# Reshaping a minibinder against a SET domain protein

Our target was a SET domain-containing protein from Hyphomicrobiales. Its binding site combined short helices with extensive loops, including the chain's C-terminal stretch.

Target sequence: MVDKVFDRSSVVYVRNVPRKGRGVFANIPFKIGDVIERAPTWGFDEVQANLIDRTALFEYYFVRHDRNLKLDCMTGYIVFGFISIVNHSPDPNAEIRWADEDSGAWASIIAIKDIKVDEEITHRYTNISAYPDAIKFVK

We began with a helical minibinder of 86 residues: SRILRRLARLLAEHVDRDPDEDFERIARLLKEAVREAFGEVPLTKERLEDVILRFFRVLKGDPADRRILRRWYRRNRRRFEEVFGL

Modelled complex:
Amino acid sequence: MVDKVFDRSSVVYVRNVPRKGRGVFANIPFKIGDVIERAPTWGFDEVQANLIDRTALFEYYFVRHDRNLKLDCMTGYIVFGFISIVNHSPDPNAEIRWADEDSGAWASIIAIKDIKVDEEITHRYTNISAYPDAIKFVK
Amino acid sequence: SRILRRLARLLAEHVDRDPDEDFERIARLLKEAVREAFGEVPLTKERLEDVILRFFRVLKGDPADRRILRRWYRRNRRRFEEVFGL
């Protein structure tokens, strides 16, 4: 019986980035349009979000930027993948894309430029058009 | 809310990687947003962070941006407390 272990580091790797914490880096070259990672998620509501915000997870979950097109979106999503560690850049080489499937919401990170080995993978994630007209917080 | 749109625009223009450059303007707008959302409800120093982070959640869907903003809040905690009268 052969015990197979999958090496998830084959396409990306993680290391520290000064002042940013960890970052995700290319371990193979990527071309424009390549899917770098597709990851499952867990969605949480506002009550859960208010608890989560007190933890380090505040720095790791996503609020979907397509939520004004999706009336049944959760307040936030934990993405179970390297996507949650990818740093922001004003000049990114990747973008995050959401898909809703029978198994739940999925997040993908997709190259928008050619990416060389050892180049940091970065994104810019704007949701400015999704701001609500009025905010009512649970007190 | 027009305050939230002003705040979102300011955060998009000045805060992504260097929020200290516009601290007074951002903090004042956050104070206005808190007053609009909660009224004149007394805040404690402990509750202030909770309230501010909820605004960061609404304004920034990206965890990398929220990481920058939470760290920015924490290194400026006393300045925020002064702006809020705490």

All structures and outcomes here were model predictions, plausible but never checked by experiment. Each mutant was built on the best design so far, the template. Residues belong to the binder unless marked as the target's.

## 1. F38L+V51Y

In helix 2, F38 lay against target F137 and K139, while V51 in helix 3 had no lasting contact. Computationally, the mutant bound more favorably than the starting design, and it became the template. L38 kept only target F137, which Y51 now reached too. Better packing around that ring may have helped, though neither substitution was tested alone.

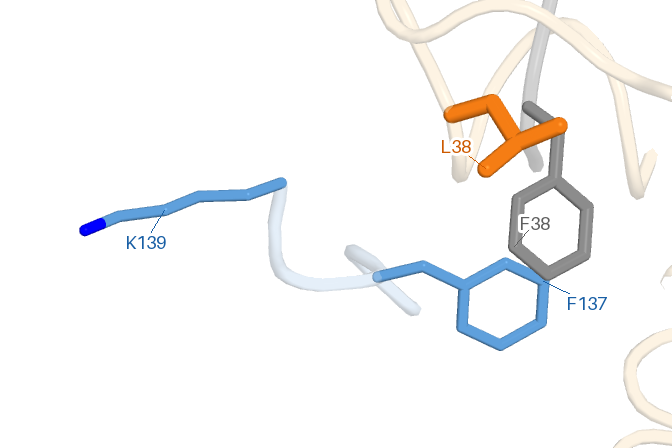
F38L beside target F137 and K139, with the old side chain gray, the new one orange and target residues blue. In every panel, a dashed line is a polar contact in that particular model; the discussion ignores those that don't recur across predictions.

## 2. F55L+R66T

F55 in helix 3 touched target I135 and F137, and R66 in helix 4 hydrogen-bonded to the backbone of target F58 and Y61. The predicted verdict was a severely impaired binder. No reliable pose emerged. Threonine was probably too short for those bonds, and leucine offered less packing surface.

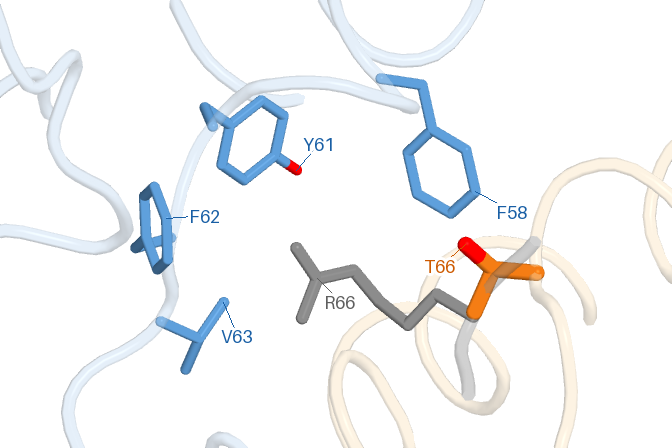
R66T near target F58, Y61 and V63.

## 3. L4V+G61V

L4 in helix 1 rested on target P132 and I135, while G61, in a loop, bonded backbone to backbone with target V63. With these substitutions, predicted binding went down. V4 reached only target I135, and V61 traded the backbone bond for packing. Either loss could have mattered.

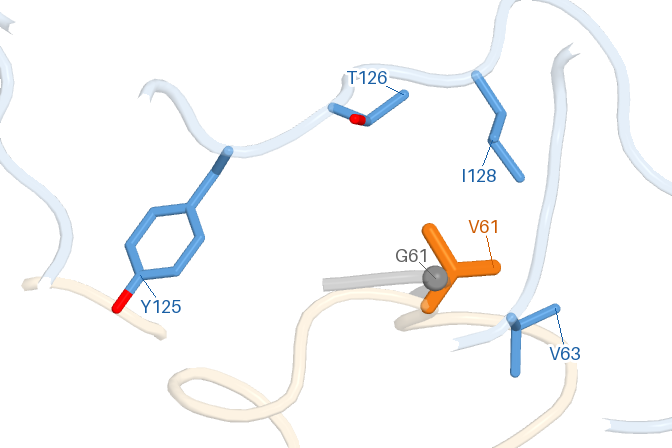
G61V near target V63 and Y125.

## 4. A37V+G61P

A37 in helix 2 touched target I135 and F137, sharing a backbone bond with the latter, and G61 bonded to target V63. Modelled binding was impaired. P61 kept its bond and added packing, but V37 lost target I135 and its backbone bond to target F137. Valine may have crowded the helix, or proline stiffened the loop.

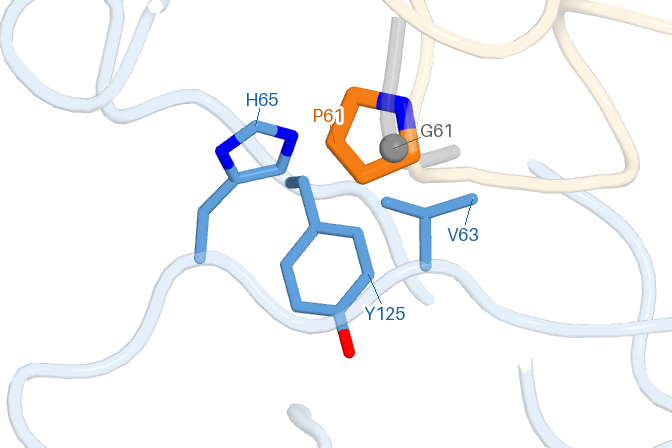
G61P beside target V63, H65 and Y125.

## 5. F55Y+R67Y

F55 covered target I135 and F137, and R67 in helix 4 lay along target E59. The mutant was predicted to bind far less readily. Both tyrosines kept those partners, so the contacts explained little. A hydroxyl on a hydrophobic patch, or losing a positive charge beside glutamate, could have been costly.

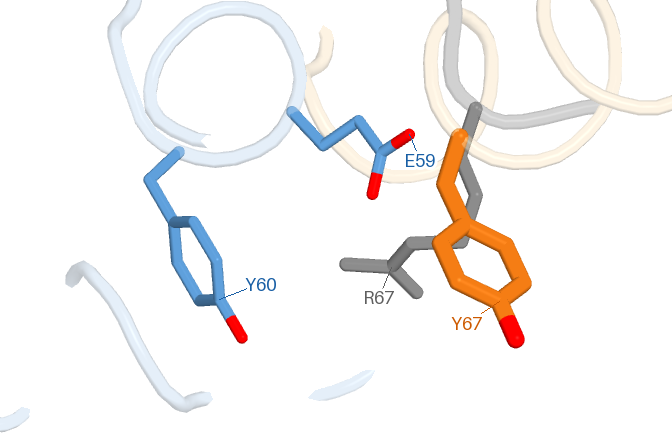
R67Y beside target E59 and Y60.

## 6. L4A+D62N

L4 touched target P132 and I135, while the loop residue D62 leaned on target Y125 and hydrogen-bonded to its backbone. In the model, this mutant compared very unfavorably with the template. A4 lost steady contact, N62 bonded to the backbone of target R124 instead, and the pose shifted. Other helix 1 contacts vanished, suggesting that leucine had helped anchor it.

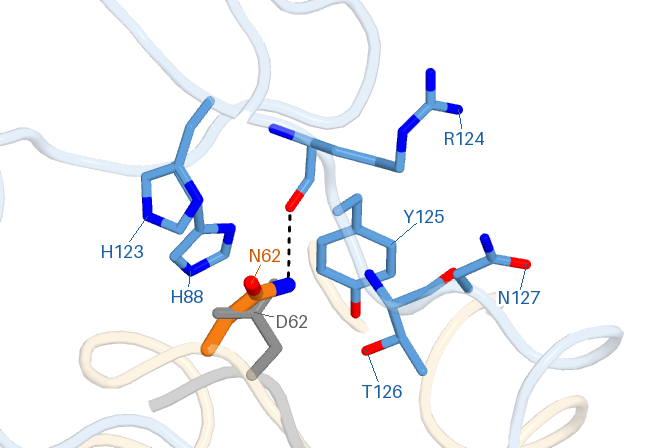
D62N near target H88, R124 and Y125.

## 7. A37E+Y51F

A37 and Y51 both met target F137, with A37 also touching target I135. The computed verdict was a greatly weakened binder. F51 reached both residues, but E37 lost target I135 and the backbone bond. A bulky, charged side chain probably suited this hydrophobic spot poorly.

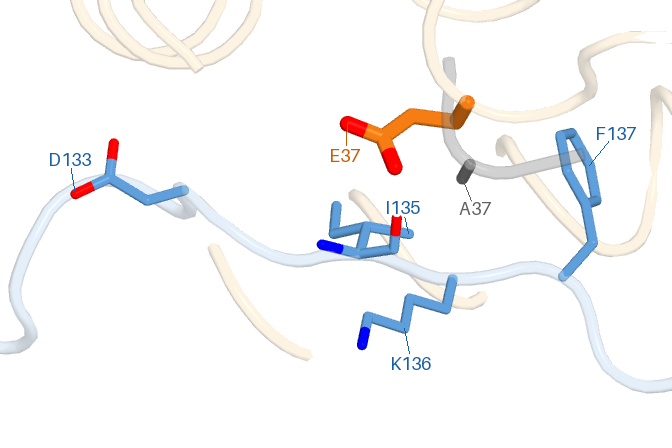
A37E beside target I135 and F137.

## 8. A37L+D62G

A37 sat against target I135 and F137, and D62 against target Y125. When both were replaced, predicted binding fell sharply. The model could not place the binder with confidence. Leucine may have been too large, and glycine may have loosened the loop.

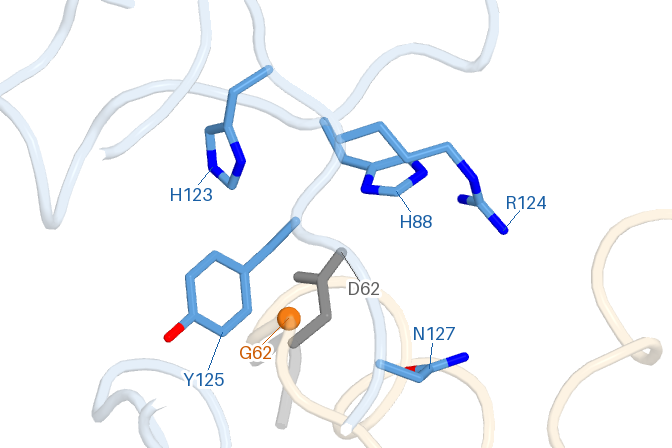
D62G, laid onto the template's pose, near target H88 and Y125.

## 9. L59I+G61E

L59 in helix 3 rested on target Y131, and G61 bonded to target V63. Computed binding was badly impaired. I59 exchanged its packing for a backbone bond, while E61 added contacts with target H65 and Y125, and D62 left target Y125. Glutamate may have displaced its neighbor, so its extra contacts need not have been a benefit.

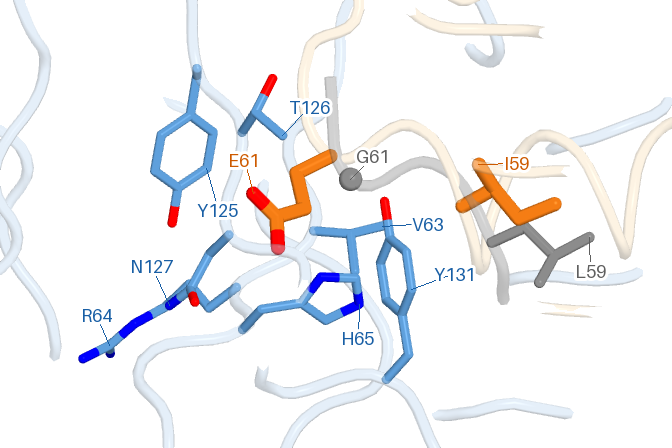
L59I+G61E among target V63, H65, Y125 and Y131.

## 10. R54N+R57L

Both helix 3 arginines hydrogen-bonded to target N50. R54 also touched target F137, and R57 formed salt bridges with target E46 and D53. The mutant was expected to bind much less readily. No dependable pose was found, plausibly because neither replacement had the reach or charge for this acidic patch.

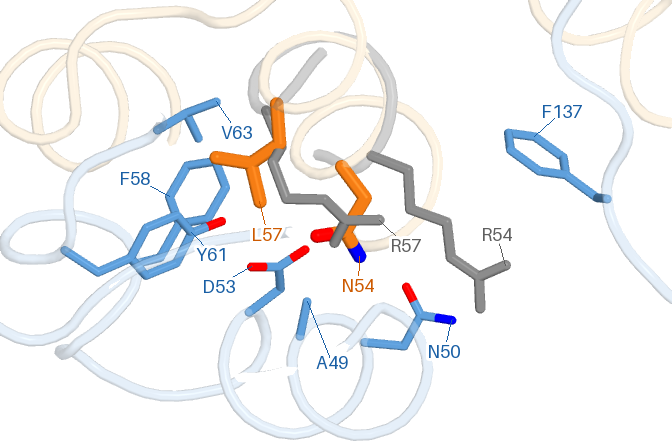
R54N+R57L, laid onto the template's pose, near target N50, D53 and F137.

## 11. S1A+K60L

The N-terminal S1 shared a backbone bond with target D133, and the loop residue K60 grazed target N127. Computationally, the mutant bound less favorably than the template. A1 kept its contacts, L60 made no lasting ones, and D62 lost its bond to target Y125. These small changes left the cause unclear.

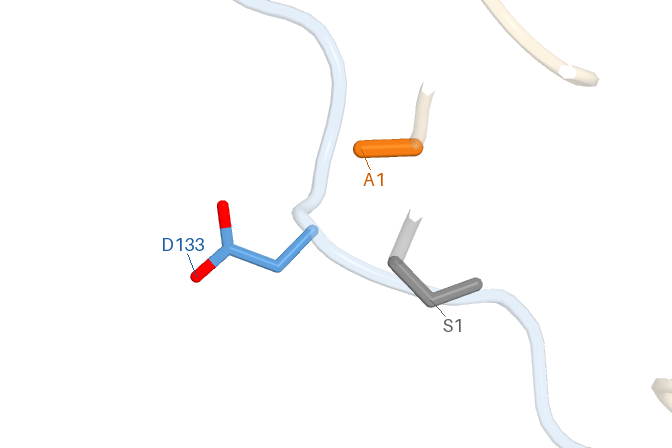
S1A beside target D133.

## 12. A37L+R54P

A37 touched target I135 and F137, while R54 met target N50 and F137. The model's verdict was a much poorer binder. L37 kept its packing but lost the backbone bond, and P54 lost target N50. Proline, lacking an amide hydrogen, probably also strained helix 3.

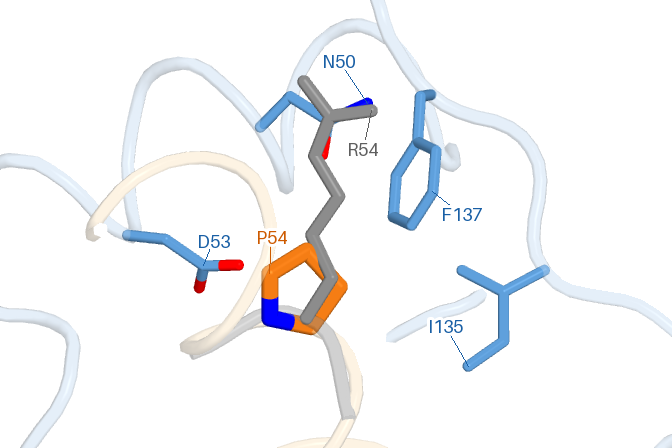
R54P near target N50 and F137.

## 13. Y51H+K60F

Y51 lay on target F137, and K60 brushed target N127. With these substitutions, predicted binding stayed about level, and the template was retained. H51 had no steady partner, and F60 only skimmed target H65 and I128. This suggested that neither the tyrosine's packing nor the lysine's charge was essential.

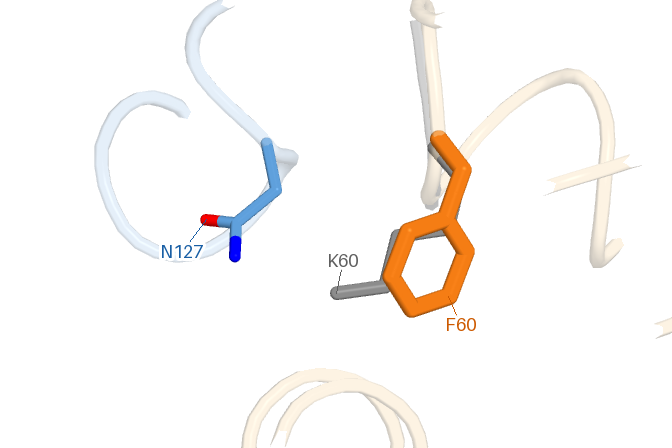
K60F near target N127.

## 14. L38K+L59Q

L38 rested on target F137, and L59 on target Y131. Modelled binding was strongly impaired. Q59 kept its partner, but K38 lost contact, the pose moved, and D16 lost its salt bridge to target R124. Polar side chains were probably poor stand-ins for leucine against these rings.

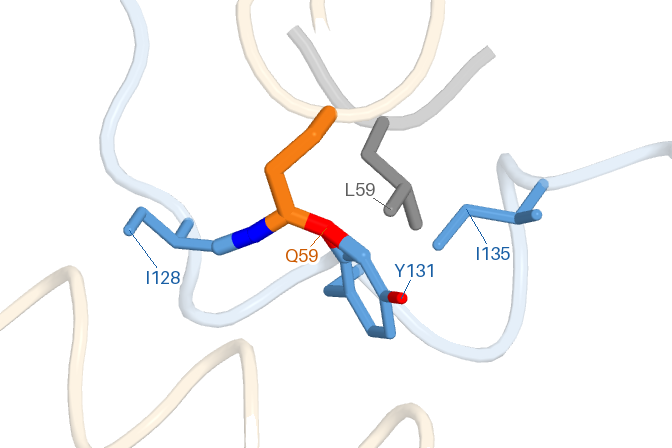
L59Q near target I128, Y131 and I135.

## 15. L38A+L53E

L38 touched target F137, while L53 in helix 3 covered target F58. The mutant was predicted to bind far less readily. Its placement was uncertain. Alanine removed hydrophobic bulk, and glutamate probably brought an unwelcome charge near target F58 and the acidic target D53.

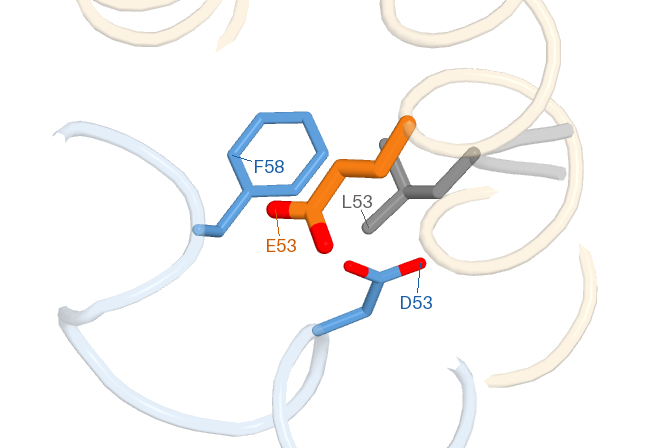
L53E near target D53 and F58.

## 16. D62S+R70H

D62 bonded to the backbone of target Y125. R70 in helix 4 touched target F58, bonded to the backbone of target T55 and formed a salt bridge with target E59. Computationally, the mutant bound more favorably than the template and replaced it. S62 kept only its packing on target Y125, while H70 lay against target F58 and hydrogen-bonded to target E59. V15 and D65 gained bonds to target H88, and A64 reached target N87. A subtle reseating may explain the gain, though neither substitution could be credited alone.

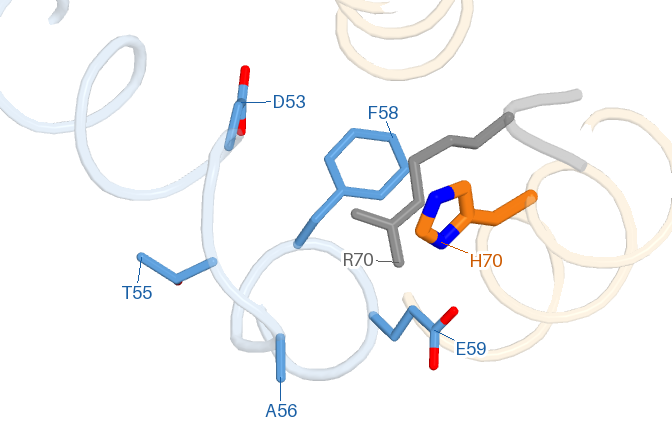
R70H near target T55, F58 and E59.

## What this target wanted

The best design carried F38L+V51Y+D62S+R70H and had a confidently modelled interface.

Final sequence: SRILRRLARLLAEHVDRDPDEDFERIARLLKEAVREALGEVPLTKERLEDYILRFFRVLKGSPADRRILHRWYRRNRRRFEEVFGL

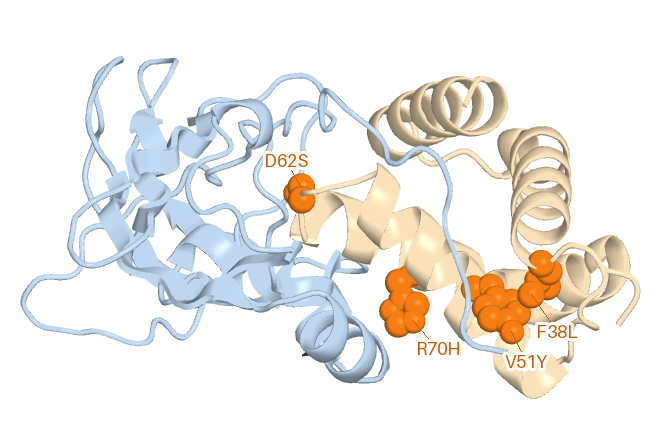
The final complex, with the target pale blue, the binder pale orange and side chains differing from the start as orange spheres.

Because substitutions came in pairs, these lessons remained inferences. The predictions favored hydrophobic side chains on the target's C-terminal stretch: L4, L38, F55 and L59 against target Y131, I135 and F137. Position 37 appeared to need a small residue, since every mutant enlarging alanine fared worse. Tyrosine or histidine could serve at 51.

Elsewhere, the predictions favored L53 on target F58 and long, positive side chains: R54 and R57 by target E46, N50 and D53, R66 at the target backbone, and R67 by target E59. The loop did best with glycine at 61 and serine at 62, the latter paired with histidine at 70.

The predictions argued against shortening the hydrophobic anchors, putting polar groups in their place, removing the arginines at 54, 57, 66 or 67, and placing proline within helix 3.